Interviewer: The target is the universal stress protein UspA from Archaea, with this sequence: MYQDILFPTDGSEGTDQLAAHVGSLAEQYDATVHVVSVLDTRNRFEGPNMGLGESVWSETERERAETVVEEATAQLPADIAVDRYVESGVPHKVILEHADRADVDLIVMGTHGRTGIDHYLLGSVAEKVVRHATAPVLTVRIG

The starting minibinder is: MKRVRLTLKSGRVVEADFIAELENGVPIARSKNASRRAYIRGPNGVTVSIPTADDPDEIVVDWEIFDA

Backbone model:
Amino acid sequence: MYQDILFPTDGSEGTDQLAAHVGSLAEQYDATVHVVSVLDTRNRFEGPNMGLGESVWSETERERAETVVEEATAQLPADIAVDRYVESGVPHKVILEHADRADVDLIVMGTHGRTGIDHYLLGSVAEKVVRHATAPVLTVRIG
Amino acid sequence: MKRVRLTLKSGRVVEADFIAELENGVPIARSKNASRRAYIRGPNGVTVSIPTADDPDEIVVDWEIFDA
Repeated sequence: MYQDILFPTDGSEGTDQLAAHVGSLAEQYDATVHVVSVLDTRNRFEGPNMGLGESVWSETERERAETVVEEATAQLPADIAVDRYVESGVPHKVILEHADRADVDLIVMGTHGRTGIDHYLLGSVAEKVVRHATAPVLTVRIG
Repeated sequence: MKRVRLTLKSGRVVEADFIAELENGVPIARSKNASRRAYIRGPNGVTVSIPTADDPDEIVVDWEIFDA
């Protein structure tokens, strides 16, 4: 039974391409889409990258993440079921934990990187999700 | 119940439970208790990672969707 698609999104370039894939599958299979934005605890900035410990997200950062989720949702067909989430943590761990918790049938993610060699892979979250997910992962090359 | 038979680049064949099919025919599938992955490279930069129970992570060179 194919019923749940996990769509992690950060509002970056290519969200429209990903939403098109997600929306098409959700309509074809009557699936619920879980739109998830992650508040990345690794991106907190305090001079204490070097040791001040835990930082607290501002209400502004949460509002921005909610906007990201709303904008991604708006690109999905209006007649599909969508559940919206803003979750905090290390992105690939949050995604994997959500996928397991909701027993999703598919994760859809974008990649920006070239493979192999010396090149910097901007899709490192997607790579870690693919390596560890128990659900299938559809990756779409952005760019 | 539909299943997918995957032929890996090594020549080995593995099966997984069918979940869905992309419009271009590429299957989405999984095995329970999977510890490995098979990869289908589709057109236009699309890749599907399929959890499988056996074999090292490998590229899929052919597949068949069938009714079990």

Designer: Every structure and effect we discuss comes from a computed prediction, not a measurement.

Interviewer: What does F18Y/E23A/I28M do to the starting binder?

Designer: The modelled interaction gets much weaker. Originally, binder Ile28 on strand 3 rests against the target's Leu25, Leu106 and Pro136, while binder Phe18 and Glu23 only graze target Tyr29 and Ser24, respectively. A flexible methionine may suit that hydrophobic patch less than a branched isoleucine, but the mutant has no reliable placement, and the mutations can't be judged separately.

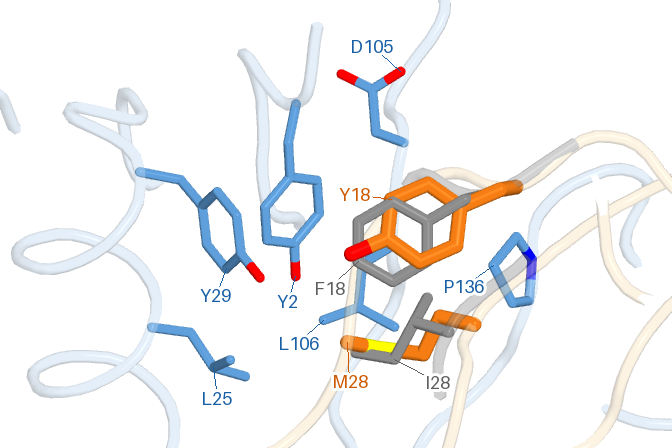
I28M and F18Y near target Tyr29, Leu106 and Pro136, with old side chains gray, new ones orange and target residues blue. Only one of the repeated predictions is pictured each time, with dashes for its possible hydrogen bonds; the text goes by what most predictions agree on, which may be fewer bonds.

Interviewer: How about F18W/I19V/E58D, again from the start?

Designer: It greatly weakens the modelled interaction, so the start remains the running best. Binder Ile19 on strand 2 normally lies against target Tyr2 and Pro136, and valine offers one carbon less to cover them. Binder Glu58, in a loop, has no lasting contact to lose. The mutant's position is uncertain, so blaming any one mutation would be a guess.

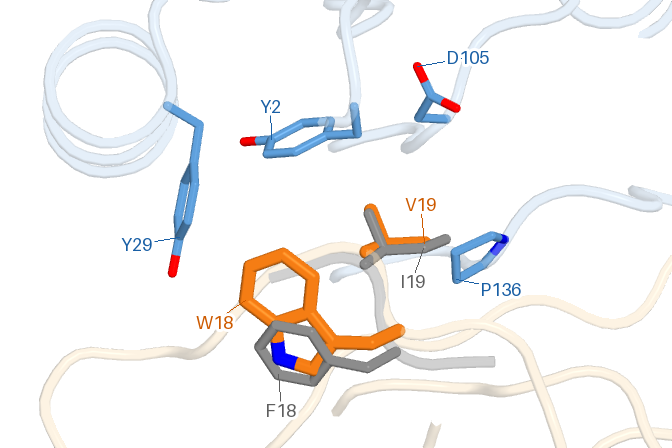
I19V and F18W with target Tyr2, Tyr29, Asp105 and Pro136.

Interviewer: And T52I?

Designer: The modelled interaction is essentially unchanged, and the mutation isn't kept. Neither threonine nor isoleucine at this strand 5 position holds a contact with the target, so the added hydrophobic surface presumably has nothing to cover.

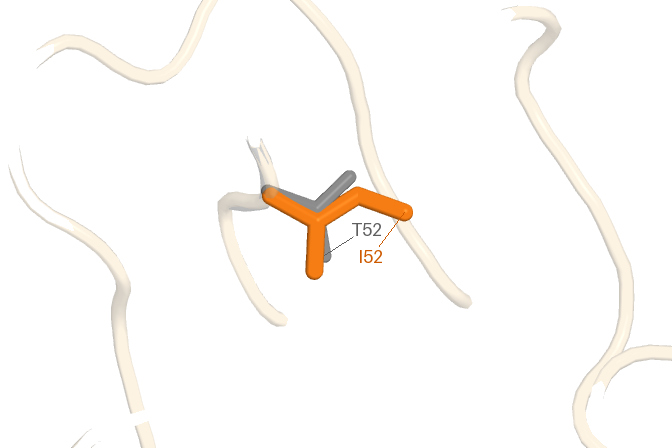
T52I, with no target residue near enough to draw.

Interviewer: What happens with F18W alone?

Designer: The modelled interaction gets stronger, making this the running best. Where phenylalanine on binder strand 2 only brushes target Tyr29, tryptophan settles against it, probably because its larger double ring reaches farther. Binder Thr47 loses a hydrogen bond to target Thr139, yet the design still gains. This also suggests that the earlier triple's setback involves I19V, E58D or the combination.

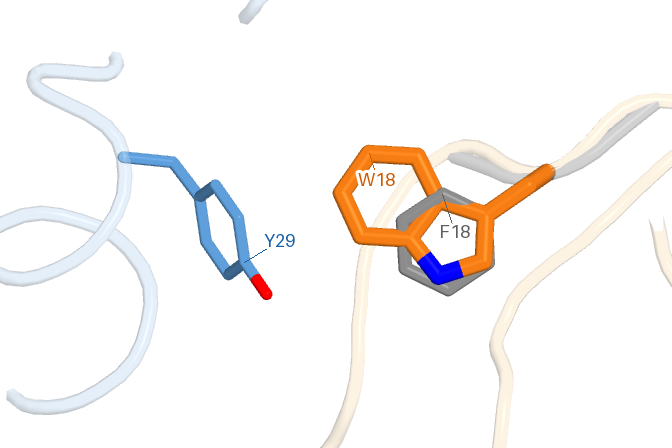
F18W beside target Tyr29.

Interviewer: What if that tryptophan becomes tyrosine, W18Y?

Designer: That weakens the modelled interaction, so binder Trp18 stays. Tyrosine, like phenylalanine, hardly reaches target Tyr29. Across the three aromatic residues, ring size seems to matter, and a hydroxyl doesn't replace the second ring.

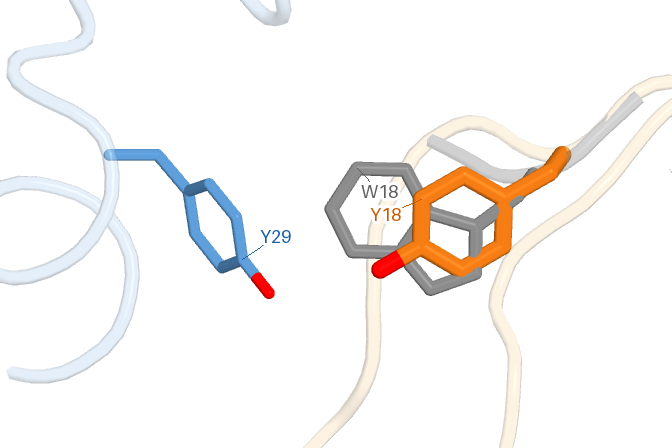
W18Y beside target Tyr29.

Interviewer: How does E23S/R30M/V48Y fare?

Designer: The modelled interaction is far weaker. In the running best, the binder's loop residue Glu23 hydrogen-bonds to target Ser24, and binder Arg30 on strand 3 bonds to the target's Val104 backbone and leans on its Pro136. Serine is shorter, and methionine's side chain can't donate that bond. Tyrosine also adds bulk on strand 5, where binder Val48 skims target Val137 and Leu138. Any of these could hurt, and there is no dependable new arrangement to inspect.

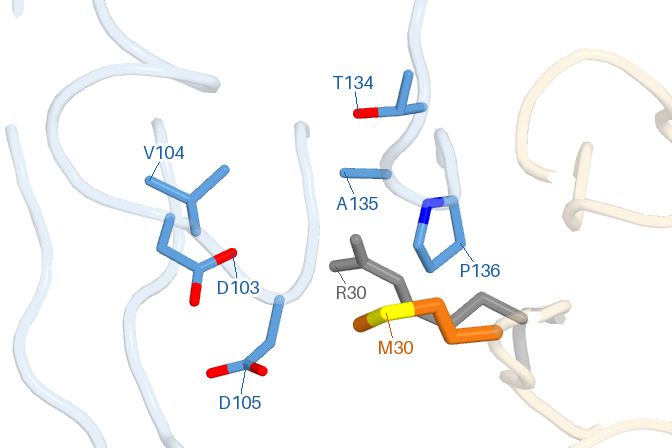
R30M laid onto the earlier design's pose, near target Val104, Thr134 and Pro136.

Interviewer: What comes of G45Y?

Designer: A much weaker modelled interaction. Binder Gly45 sits in a loop and shares a backbone hydrogen bond with target Arg141. With tyrosine, the binder can't be placed with confidence. Glycine allows backbone shapes and close approaches that other residues resist, so the loop may depend on it.

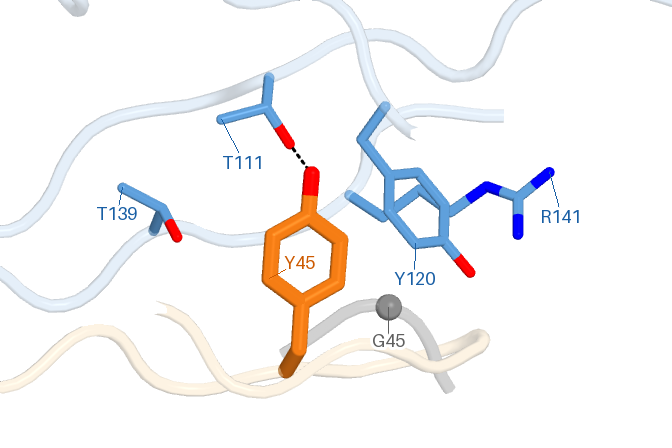
G45Y with target Thr111, Tyr120, Thr139 and Arg141.

Interviewer: And A20F/E21L/A29L?

Designer: The modelled interaction weakens sharply. On strand 2, binder Ala20 sits against target Tyr29, whereas phenylalanine also reaches the target's Gln3, Ile5, Asp105 and Leu106. Binder Leu21 keeps the backbone bond to target Tyr29, and binder position 29 still just grazes target Pro136. But the binder moves: its Ile19 and Arg30 leave target Pro136, and its Ile28 leaves target Leu25. The new contacts apparently don't repay the lost ones.

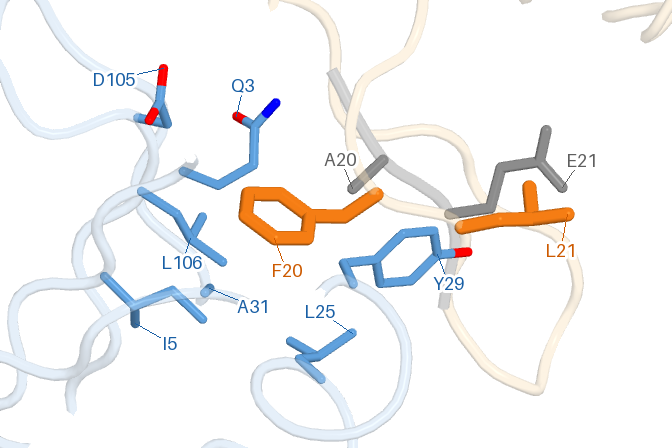
A20F and E21L among target Gln3, Ile5, Tyr29, Asp105 and Leu106.

Interviewer: What does the charge reversal R41E do?

Designer: It strengthens the modelled interaction and joins F18W in the running best. Arginine at this strand 4 position has no stable contact, while glutamate fits against target Gly116. Binder Ile59 also gains contact with target Ile117 in the same loop. A shorter, acidic side chain may let that loop nestle closer, though no salt bridge appears.

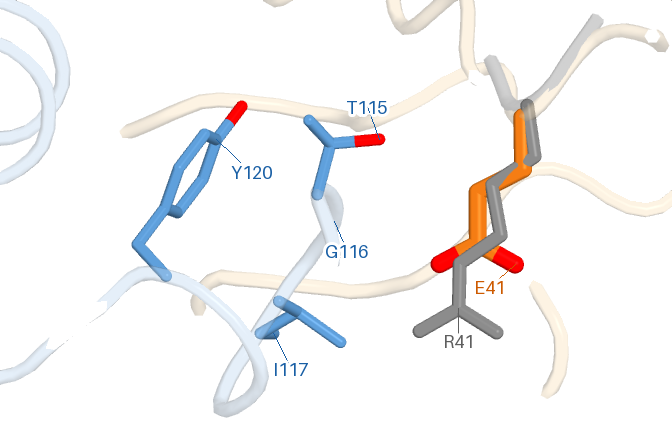
R41E near target Thr115, Gly116, Ile117 and Tyr120.

Interviewer: What about W18Y/Y39D/V46I on top of that?

Designer: The modelled interaction becomes much weaker. Binder Tyr39 on strand 4 covers target Ile117 and Val130, hydrophobic residues that a short, charged aspartate fails to engage. Binder Tyr18 again scarcely meets target Tyr29, and binder position 46 trades target Val140 for His21. The contacts gained with R41E vanish too, so several losses probably share the blame.

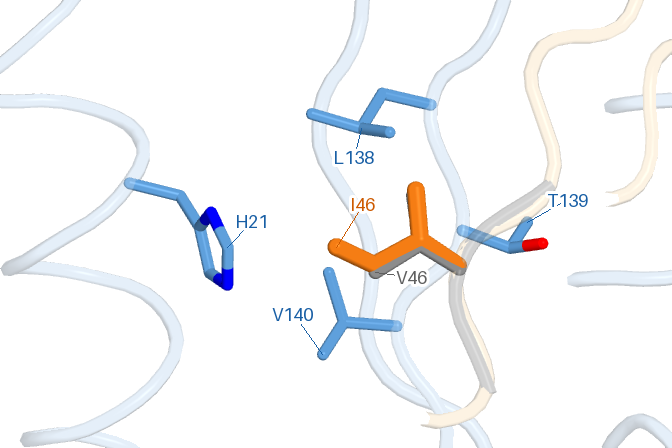
V46I with target His21, Leu138, Thr139 and Val140.

Interviewer: How does A16V/D17N/E58D turn out?

Designer: The modelled interaction is stronger, and all three mutations enter the running best. The contacts don't explain why. Binder positions 16 and 17 on strand 2 have no persistent target contact before or after, and position 58 only brushes target Ile117 with either acid. No single mutation can take the credit.

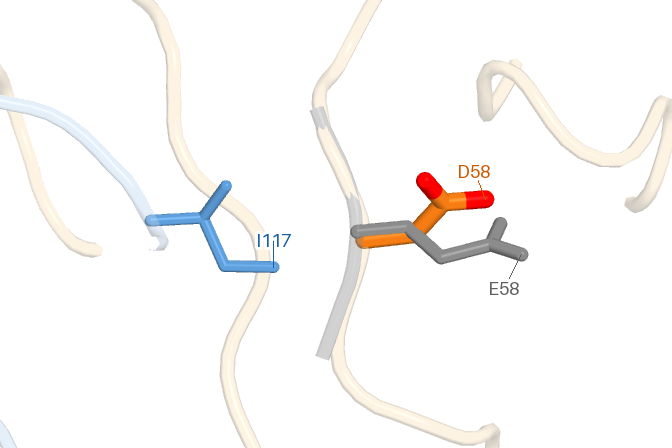
E58D beside target Ile117.

Interviewer: What is the effect of P51M?

Designer: It makes the modelled interaction far weaker. Binder Pro51 on strand 5 nests against the target's Thr134, Ala135 and Pro136, and with methionine no trustworthy placement emerges. A compact, rigid ring plausibly matches this loop better than a long, flexible chain.

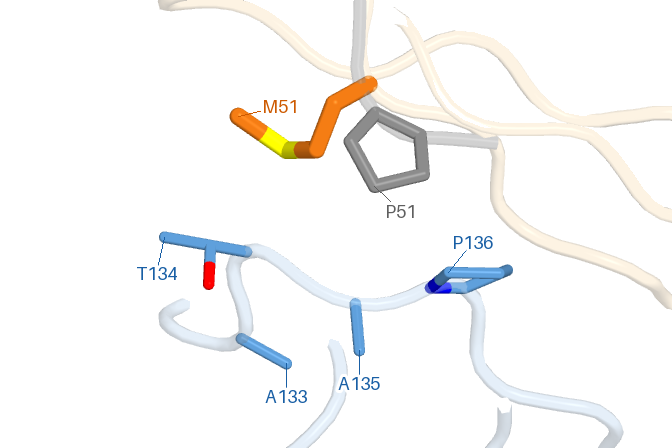
P51M with target Ala133, Thr134, Ala135 and Pro136.

Interviewer: And P51V at the same position?

Designer: Again the modelled interaction is much weaker, and the binder's placement is uncertain. Valine is close to proline in size, so excess length can't be the whole explanation. The ring's shape, or its restraint on the backbone, may be what counts.

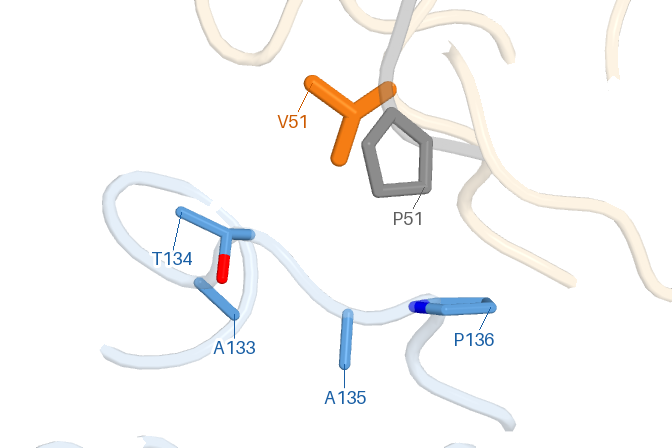
P51V with target Ala133, Thr134, Ala135 and Pro136.

Interviewer: Where does I19L/Y39R/V48L lead?

Designer: To a far weaker modelled interaction. Binder position 19 swaps target Pro136 for Tyr2, Leu25, Tyr29 and Leu138, and binder Leu48 presses on target Leu138. Arginine at binder position 39 loses the tyrosine's contacts. The whole binder shifts, bringing its Met1 and Asn17 onto the target while its Ala20 and Glu21 leave target Tyr29 and its Leu22 leaves target Leu25.

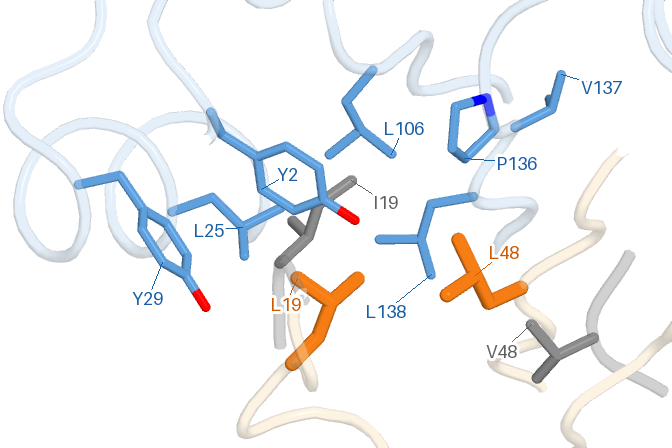
I19L and V48L, with the old binder laid onto the new pose, near target Tyr2, Tyr29, Pro136 and Leu138.

Interviewer: What does V48L do by itself?

Designer: It is enough to weaken the modelled interaction greatly. Valine lightly touches target Val137 and Leu138, while leucine makes fuller contact with Leu138. The binder shifts again, losing its Ile19 contact with target Pro136 and its Ala20 and Glu21 contacts with target Tyr29. Position 48 lies between binder Thr47 and Ser49, which pair with the target's strand, so extra bulk may act as a wedge. That would also fit the earlier design containing V48Y.

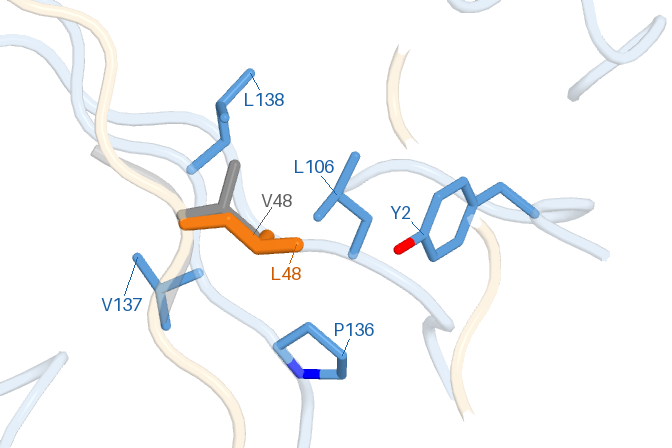
V48L near target Pro136, Val137 and Leu138.

Interviewer: How about Y39S?

Designer: The modelled interaction weakens a great deal. Serine keeps neither of the tyrosine's contacts with target Ile117 and Val130. The binder slips, gaining backbone bonds through its Asn17 and Trp18 but losing contacts at its Ile19, Ala20 and Glu21. Aspartate, arginine and serine all fail to engage this patch, which suggests it needs a broad, largely nonpolar side chain.

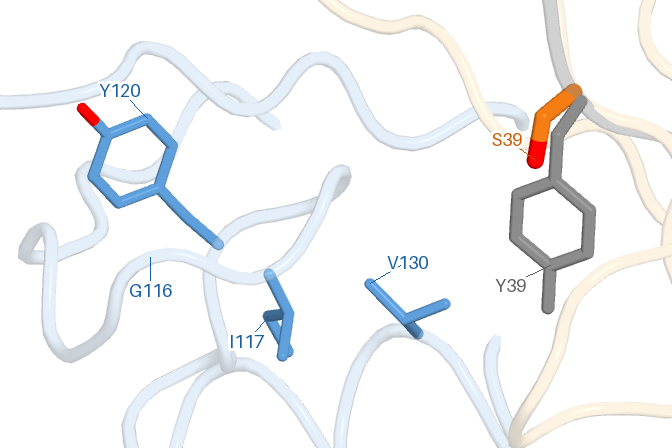
Y39S with target Gly116, Ile117, Tyr120 and Val130.

Interviewer: And E41T?

Designer: The modelled interaction gets weaker, so binder Glu41 stays. Threonine loses the contact with target Gly116. Since the longer arginine misses it too, simply shortening the side chain isn't enough. Glutamate's particular reach, its charge or both may matter.

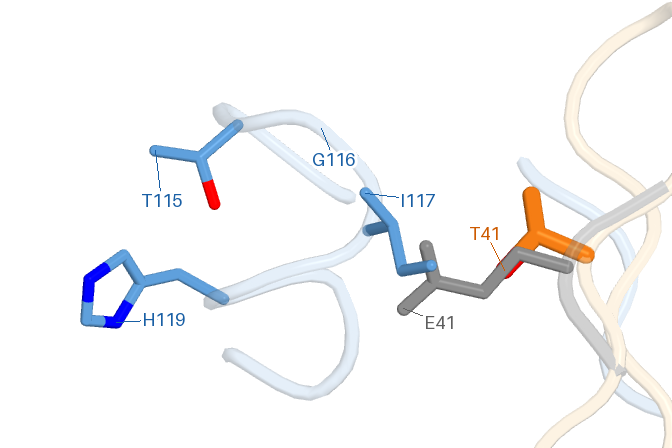
E41T near target Thr115, Gly116, Ile117 and His119.

Interviewer: What happens with P51A?

Designer: The result is a much weaker modelled interaction. Alanine keeps contact with target Thr134 but loses Ala135 and Pro136, and binder Arg30 picking up target Ala135 doesn't compensate. Long, branched and small replacements all fare poorly, pointing to proline's ring itself.

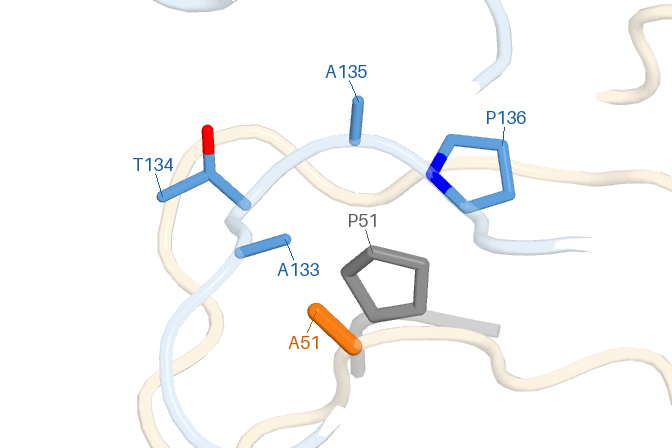
P51A with target Ala133, Thr134, Ala135 and Pro136.

Interviewer: Which design is best overall?

Designer: The one carrying A16V/D17N/F18W/R41E/E58D. Its modelled interaction is far stronger than the start's, and its interface is confidently predicted.

Its sequence is: MKRVRLTLKSGRVVEVNWIAELENGVPIARSKNASRRAYIEGPNGVTVSIPTADDPDDIVVDWEIFDA

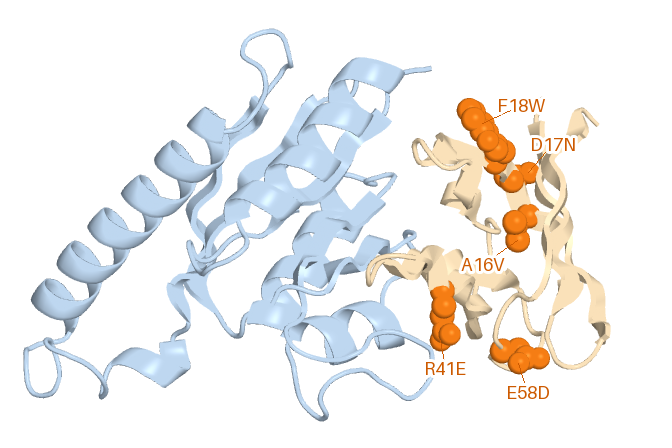
The whole final complex, with the target pale blue, the binder pale orange and side chains that differ from the start as orange spheres.

Interviewer: So what does this target want from a binder?

Designer: The predictions favor backbone pairing along the target's strand, with binder Gly45, Thr47 and Ser49 bonding to target Arg141, Thr139 and Val137, respectively. Around that pairing, they favor glycine at binder position 45, a compact valine at 48 and proline at 51.

On one side, they favor a large aromatic at binder position 18, against target Tyr29, which binder Ala20 and the Glu21 backbone also engage. The binder's aliphatic Ile19, Leu22 and Ile28 cover the patch formed by target Leu25, Leu106, Pro136 and Leu138.

Elsewhere, they favor binder Tyr39 over target Ile117 and Val130, and binder Glu41 against target Gly116. Binder Arg37 hydrogen-bonds to the backbone of target Val130, Arg131 and Ala133, though no mutation probes it.

They disfavor replacing the binder's Pro51, adding bulk at 45 or 48, shrinking the ring at 18, or putting a small polar residue at 39. Extra contacts at one position bring no predicted gain in the designs where the rest of the binder shifts out of place.